Single-residue edits to an antibody Fv directed at polyhydroxyalkanoic acid synthase

Target, polyhydroxyalkanoic acid synthase from Burkholderiales (possibly a single domain): MSDVKFSQAHTLGLEKARELAKQWAEDSAKKMGLECKHTEGADQDTITFERMGVNGLMTVTGTSFDLDVKLGMMMKAFKPMIESEIAKNLGRIIDKASGKA

Starting binder, an antibody Fv: VH: DVQLQESGPSLVKPSQTLSLTCSVTGDSITESAWSWIRKFPGNRLEYMGFVLFDGLTFYNPSLKSRISITRDTSKNQYYLDLNSVTTEDTATYYCANFLKYYWGQGTLVTVSA VL: DIVLTQSPATLSVTPGNSVSLSCRASQSVSKLLHWYQQKSHESPRLLIKYASTLESGIPSRFSGSGSGTDFTLSINSVETEDFGMYFCQQVSIYHSTFGGGTKLEIK

Here is the predicted structure of the unmutated complex.
Amino acid sequence: MSDVKFSQAHTLGLEKARELAKQWAEDSAKKMGLECKHTEGADQDTITFERMGVNGLMTVTGTSFDLDVKLGMMMKAFKPMIESEIAKNLGRIIDKASGKA
Amino acid sequence: DVQLQESGPSLVKPSQTLSLTCSVTGDSITESAWSWIRKFPGNRLEYMGFVLFDGLTFYNPSLKSRISITRDTSKNQYYLDLNSVTTEDTATYYCANFLKYYWGQGTLVTVSA
Amino acid sequence: DIVLTQSPATLSVTPGNSVSLSCRASQSVSKLLHWYQQKSHESPRLLIKYASTLESGIPSRFSGSGSGTDFTLSINSVETEDFGMYFCQQVSIYHSTFGGGTKLEIK
Repeated sequence: MSDVKFSQAHTLGLEKARELAKQWAEDSAKKMGLECKHTEGADQDTITFERMGVNGLMTVTGTSFDLDVKLGMMMKAFKPMIESEIAKNLGRIIDKASGKA
Repeated sequence: DVQLQESGPSLVKPSQTLSLTCSVTGDSITESAWSWIRKFPGNRLEYMGFVLFDGLTFYNPSLKSRISITRDTSKNQYYLDLNSVTTEDTATYYCANFLKYYWGQGTLVTVSA
Repeated sequence: DIVLTQSPATLSVTPGNSVSLSCRASQSVSKLLHWYQQKSHESPRLLIKYASTLESGIPSRFSGSGSGTDFTLSINSVETEDFGMYFCQQVSIYHSTFGGGTKLEIK
């Protein structure tokens, strides 16, 4: 039932991936006007984020970032741009963590 | 039948604020996204930014310190303010709908002392 | 910024012949690229959206192809009404950008 699904594998482990996800959420909140809530767990974290017309869930594990987004009717027309922006922004964050300046 | 029409001064002095209005008929600015785009002498197009249906704005980073896009939903109008203009801001300014690809006729604004 | 480089800058053609216009992106934009035509004293007109989808009301002699970084607008059997400027636009990120344009003129 999600309108956008995105998955990015990594080898960072949960603690480092948690830090990156927190950074990604902060950047996305500023850029897209999202309200984010981060819940840490032993095996994985979840980050929920929302605004009018957007509801998302990121699941962070020791090996992956998984993102599911539901879009309201008026936001569905922006789906291709939203997908592209998510992929580029998350890739940028991971590159920073790998030491790519 | 959707129409977008730009209005405002055709001449602005350097260091002043360029202010334009886009009047929209046949569609509601509380839907979709509404843009400002400009065309410089020499035919270069620059996307300036847009305002989303709920009022959230997105700006070209090169203009971020100078640009403001606002709206008045009761008049079905949205606005461009560009601060501290120079002669390099001389261009034809267009309002446009991001998703439906309607464009206004454009209005030439000359920045000159 | 995603830079779009259009080539050639000017393309001279005899009506009836076919042409191709190039747009190259500095990084992948997937298929999130549009093509516009702009004639003198007119606003831009959308021709092709999402690389290859012909906009309603646009003659079928126009077509688009490409994905990623390399895109082409093709015009089969150019008509006199087709002369003017052509621009590509990427919409893969909120900071959209345009190419520098190709002028299509009569030979």

The site was largely helical and rich in nonpolar side chains. In the starting design, heavy-chain Ala33, Leu52, Phe98 and Leu99 gathered around target Phe78. Heavy-chain Phe53 lay against target Met74 and Met75, heavy-chain Leu56 and Phe58 covered target Met32, and heavy-chain Asp54 paired with target Arg51 on a strand. The light chain met target Lys31, Pro80, Ser84, Glu85 and Lys88.

All structures and binding outcomes here were predicted by computation, and none was measured. Residues are numbered sequentially along each chain, not by an antibody convention.

1. Isoleucine in place of heavy-chain Leu99 rendered the binder neither more nor less potent in predicted binding. Both side chains, in CDR-H3, rested against target Ala77 and Phe78, suggesting that this patch accepted either branching pattern. The starting design remained the running best.

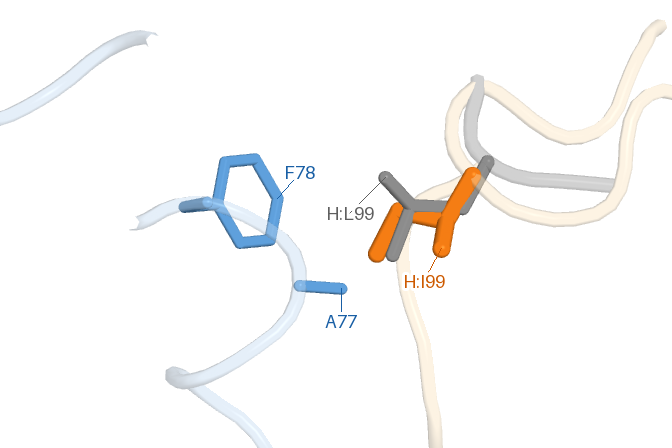
Isoleucine (orange) in place of heavy-chain Leu99 (gray), with target Ala77 and Phe78 (blue). Each close-up shows one of several predicted models, with close polar atoms joined by dashes; the text goes by what most predictions agree on, which may be fewer bonds.

2. The variant with glycine in place of light-chain Ser92 was predicted to associate with the target less readily than the running best. The serine, in CDR-L3, had made a backbone hydrogen bond with target Ser84, whereas the variant could not be placed reliably. Glycine may have made the loop too flexible, and serine was retained.

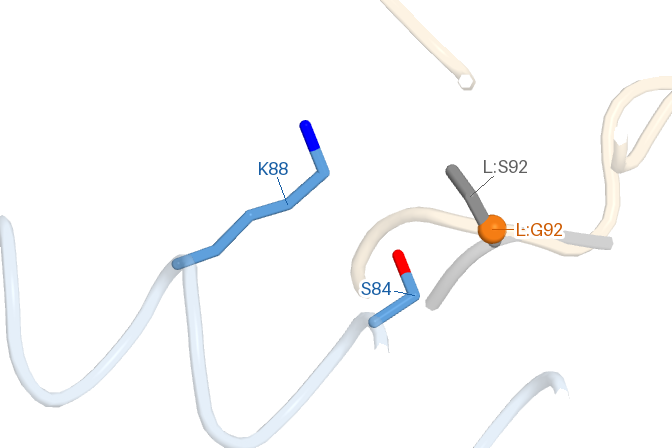
Glycine in place of light-chain Ser92, laid onto the earlier design's pose, with target Ser84 and Lys88.

3. What isoleucine in place of heavy-chain Leu56 produced was essentially unaltered predicted binding. The leucine, in CDR-H2, had touched target Met32. The variant's pose was uncertain, so it was unclear whether the similarly nonpolar isoleucine did the same. Leucine stayed.

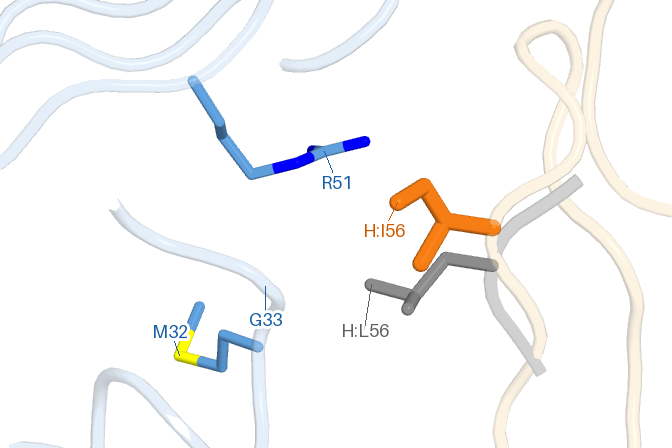
Isoleucine in place of heavy-chain Leu56, with target Met32, Gly33 and Arg51.

4. Leucine in place of light-chain Tyr94 was expected to leave the strength of the complex about unchanged. The tyrosine, in CDR-L3, had leaned on target Lys31, and no dependable contacts could be assigned to leucine. The tie suggested that another sizeable side chain could serve without a hydroxyl. The edit was not kept.

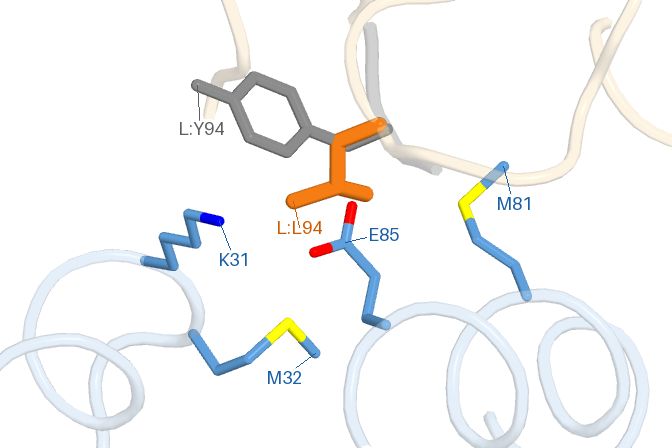
Leucine in place of light-chain Tyr94, with target Lys31, Met32, Met81 and Glu85.

5. Arginine in place of light-chain Tyr50 rendered the binder less potent in modelled binding. The tyrosine, in CDR-L2, had lain against target Pro80, and the variant settled into no clear arrangement. Aromatic rings pair well with proline, and a flexible, charged side chain was probably a poor substitute. Tyrosine was retained.

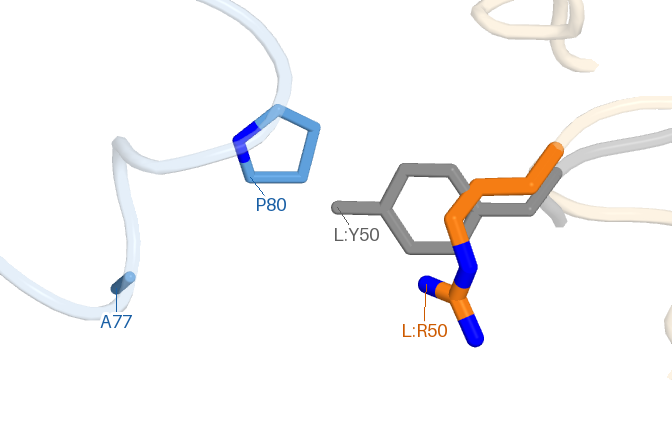
Arginine in place of light-chain Tyr50, with target Ala77 and Pro80.

6. With lysine in place of heavy-chain Asp54, the variant was predicted to associate less readily than the running best. The aspartate, in CDR-H2, had formed a salt bridge with target Arg51. Although the lysine's position was unresolved, reversing the charge presumably exchanged attraction for repulsion. Aspartate stayed.

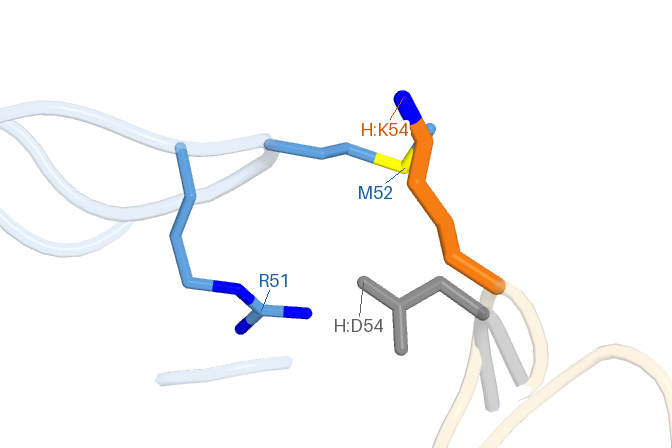
Lysine in place of heavy-chain Asp54, laid onto the earlier design's pose, with target Arg51 and Met52.

7. What leucine in place of light-chain Ile93 produced was far tighter predicted binding. The isoleucine, in CDR-L3, had rested on the charged target residues Glu85 and Lys88, whereas leucine lay among target Phe78, Met81 and Ile82. Branching one carbon farther from the backbone plausibly let it fit this hydrophobic patch.

Neighbouring contacts shifted as well. Light-chain Val91 now touched target Met81, while target Glu85 gained a hydrogen bond from light-chain Ser92 and a contact with light-chain Tyr94. The backbone hydrogen bonds linking light-chain Ser28 to target Lys88 and light-chain Ser92 to target Ser84 were lost, a cost the new contacts apparently outweighed. This variant became the running best.

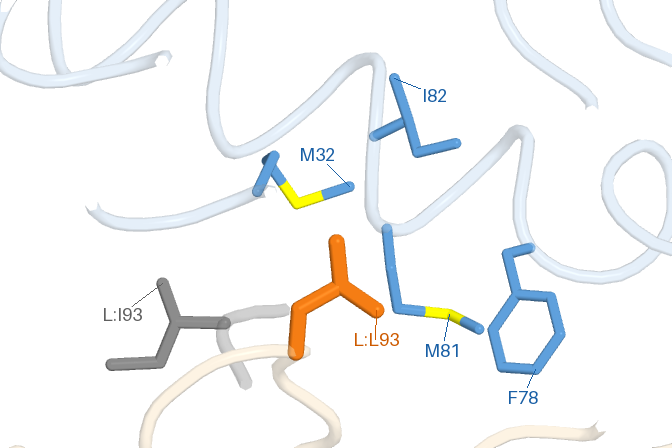
Leucine in place of light-chain Ile93, with the earlier binder laid onto the variant's pose, beside target Met32, Phe78, Met81 and Ile82.

8. Phenylalanine in place of light-chain Tyr94 was expected to strengthen the complex. Both rings contacted target Lys31, Met32 and Glu85, so removing the hydroxyl may have let the ring sit more comfortably against the methionine and the aliphatic stems of the charged residues. Elsewhere, heavy-chain Phe53 reached target Met52, light-chain Leu93 exchanged target Met81 for Met32, and light-chain Ser92 lost its hydrogen bond to target Glu85. The edit was carried forward alongside light-chain Leu93.

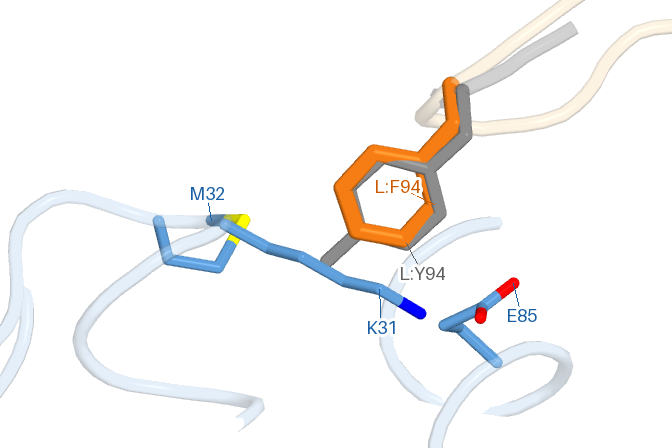
Phenylalanine in place of light-chain Tyr94, with target Lys31, Met32 and Glu85.

9. Glycine in place of light-chain Leu93 rendered the binder less potent in computed binding. Leucine had nestled against target Met32, Phe78 and Ile82, but glycine only grazed target Met81, Glu85 and Lys88. Heavy-chain Glu31, Phe50 and Phe53 also lost their respective contacts with target Met74, Phe78 and Met52, suggesting that the leucine helped seat both chains. Hydrogen bonds gained between light-chain Ser92 and target Ser84 and Lys88 did not compensate, and leucine was retained.

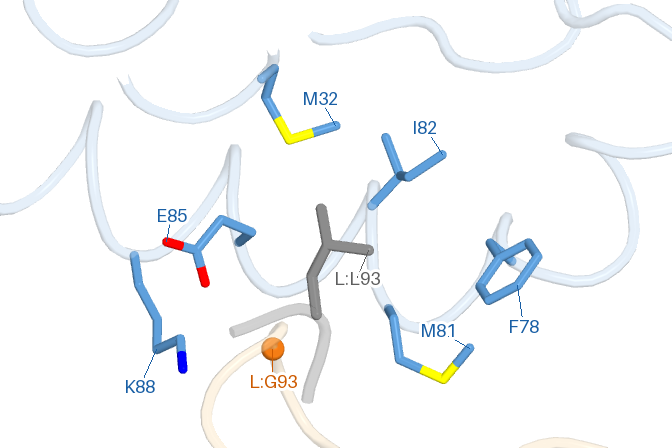
Glycine in place of light-chain Leu93, with target Met32, Phe78, Met81, Ile82, Glu85 and Lys88.

10. The variant carrying tyrosine in place of heavy-chain Leu56 was predicted to associate about as readily as the running best. Tyrosine preserved the contact with target Met32, touched target Gly33 and hydrogen-bonded to that glycine's backbone. These additions brought no evident benefit, perhaps because the bond merely replaced one to water. Leucine stayed.

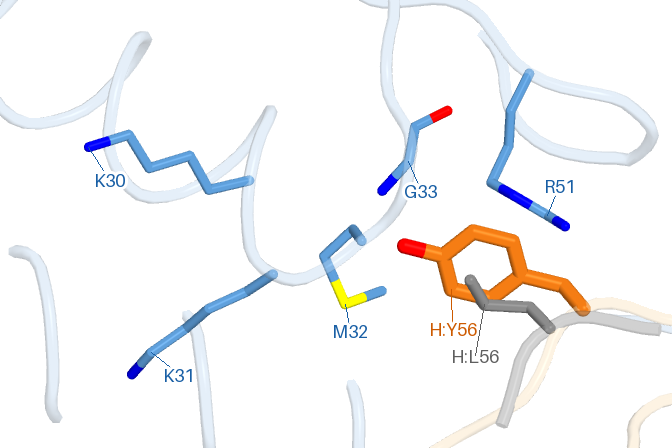
Tyrosine in place of heavy-chain Leu56, with target Lys30, Lys31, Met32, Gly33 and Arg51.

11. What tyrosine in place of heavy-chain Phe50 produced was tighter modelled binding. Either ring at this CDR-H2 position lay against target Phe78, and the added hydroxyl showed no hydrogen bond to the target, so the contacts did not explain the gain. The edit joined the two light-chain edits in the running best.

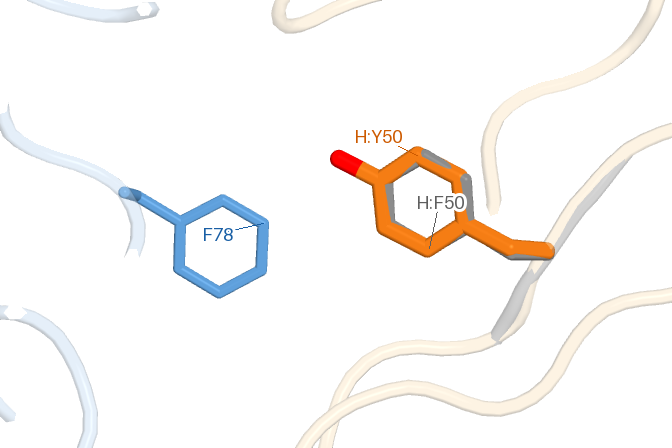
Tyrosine in place of heavy-chain Phe50, with target Phe78.

12. Proline in place of light-chain Leu32 was expected to weaken the complex. Both residues touched target Pro80 and Met81, and light-chain Ser30 even gained a hydrogen bond to target Ser84. The contacts therefore left the loss unexplained, although proline may have strained the CDR-L1 backbone. Leucine was retained.

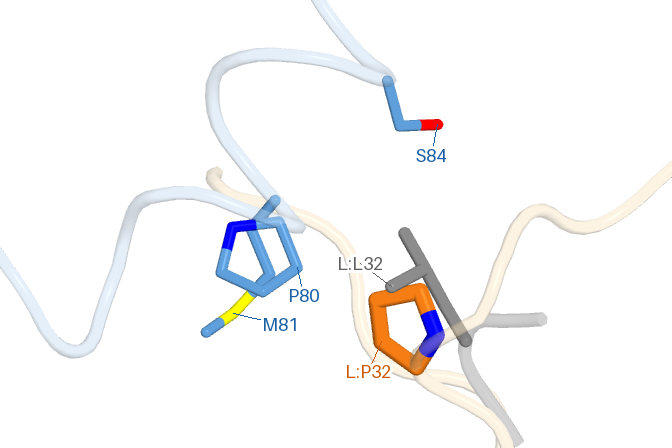
Proline in place of light-chain Leu32, with target Pro80, Met81 and Ser84.

13. Alanine in place of heavy-chain Thr30 rendered the binder neither more nor less potent in the predictions. This CDR-H1 position only brushed target Met74 with either residue, so trimming the side chain probably removed little of use. The edit was not kept.

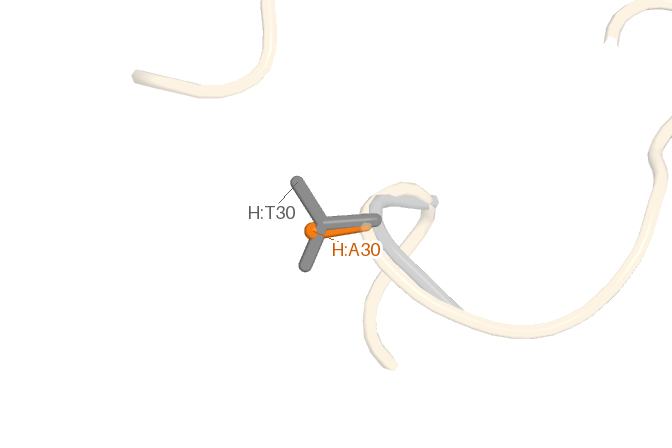
Alanine in place of heavy-chain Thr30, with no target residue near enough to be drawn.

14. With proline in place of heavy-chain Thr57, the variant was computed to associate about as readily as the running best. Neither residue made a consistent contact with the target, and CDR-H2 apparently tolerated a more constrained backbone here. Threonine stayed.

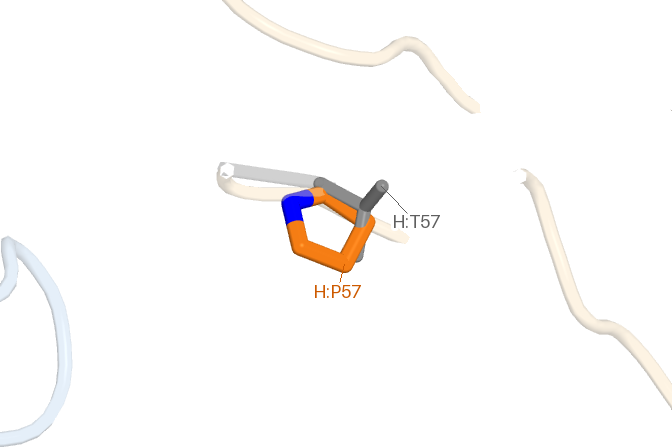
Proline in place of heavy-chain Thr57, with no target residue near enough to be drawn.

15. What glutamate in place of heavy-chain Leu52 produced was far weaker predicted binding. The leucine, in CDR-H2, had fitted against target Met75 and Phe78, whereas no trustworthy pose emerged for the variant. The cost of burying a carboxylate against those nonpolar side chains was a likely cause. Leucine was retained.

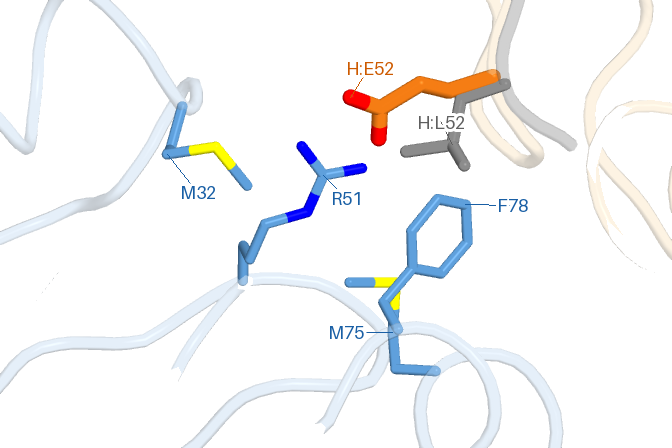
Glutamate in place of heavy-chain Leu52, laid onto the earlier design's pose, with target Met32, Arg51, Met75 and Phe78.

16. Valine in place of light-chain Leu93 was expected to weaken the complex greatly. Valine gave up leucine's contacts with target Met32, Phe78 and Ile82 and merely skimmed target Met81, Glu85 and Lys88. Heavy-chain Glu31, Tyr50 and Phe53 parted from target Met74, Phe78 and Met52, respectively. In exchange, heavy-chain Ala33 and Phe53 met target Phe78, and light-chain Ser28 recovered its backbone hydrogen bond with target Lys88.

Valine, like the original isoleucine, branches next to the backbone, so leucine's shape and reach seemed to matter beyond its hydrophobicity. The running best was unchanged.

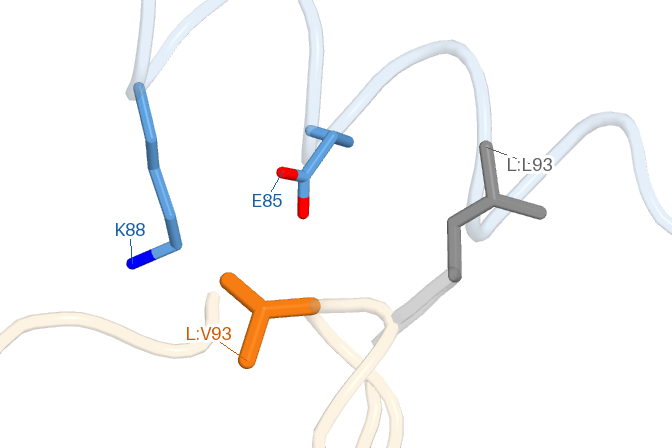
Valine in place of light-chain Leu93, with the earlier binder laid onto the variant's pose, beside target Glu85 and Lys88.

17. Threonine in place of light-chain Phe94 rendered the binder far less potent in predicted binding. The ring had spanned target Lys31, Met32 and Glu85, and the variant could not be positioned with confidence. Small, polar threonine probably lacked the nonpolar bulk that phenylalanine, tyrosine and leucine all offered, although leucine had been tried only in the starting design. Phenylalanine stayed.

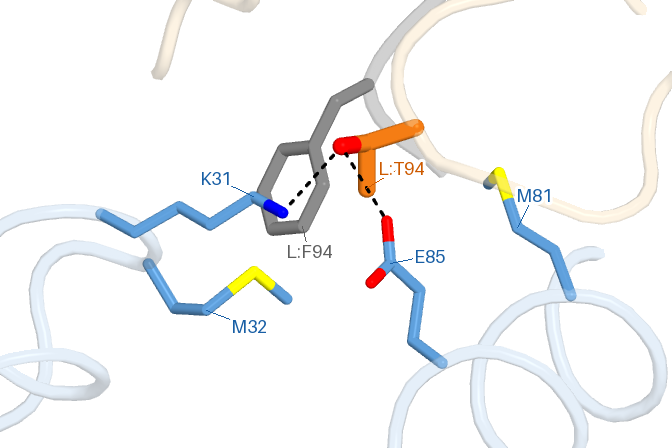
Threonine in place of light-chain Phe94, with target Lys31, Met32, Met81 and Glu85.

The best design overall was variant 11, which combined leucine in place of light-chain Ile93, phenylalanine in place of light-chain Tyr94 and tyrosine in place of heavy-chain Phe50. It was predicted to bind far more tightly than the starting design, and its interface was modelled with moderate confidence.

Final binder: VH: DVQLQESGPSLVKPSQTLSLTCSVTGDSITESAWSWIRKFPGNRLEYMGYVLFDGLTFYNPSLKSRISITRDTSKNQYYLDLNSVTTEDTATYYCANFLKYYWGQGTLVTVSA VL: DIVLTQSPATLSVTPGNSVSLSCRASQSVSKLLHWYQQKSHESPRLLIKYASTLESGIPSRFSGSGSGTDFTLSINSVETEDFGMYFCQQVSLFHSTFGGGTKLEIK

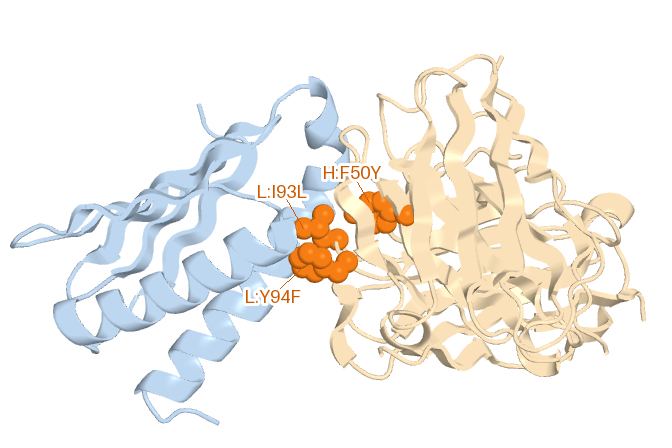
The whole final complex, with the target in pale blue, the binder in pale orange and the side chains that differ from the start as orange spheres.

The predictions favored a binder that enclosed target Phe78 and the surrounding methionines in aliphatic and aromatic side chains. In the light chain, this meant leucine at 93 to reach target Met32, Phe78 and Ile82, and phenylalanine at 94 across target Lys31, Met32 and Glu85, with light-chain Leu32 and Tyr50 over target Pro80. In the heavy chain, it meant tyrosine at 50 and leucine at 52 against target Phe78, and aspartate at 54 opposite target Arg51. Heavy-chain Glu31, Phe53, Phe58 and Phe98 and light-chain Val91 completed the interface but were never varied, while heavy-chain positions 30, 56, 57 and 99 tolerated the edits tried without gain.

The predictions disfavored charge in place of heavy-chain Leu52 or light-chain Tyr50, and a positive residue facing target Arg51. In the light chain, they also disfavored glycine or a β-branched residue at 93, a small polar residue at 94, glycine at 92 and proline at 32. Overall, they rewarded well-fitted nonpolar contact more consistently than added hydrogen bonds.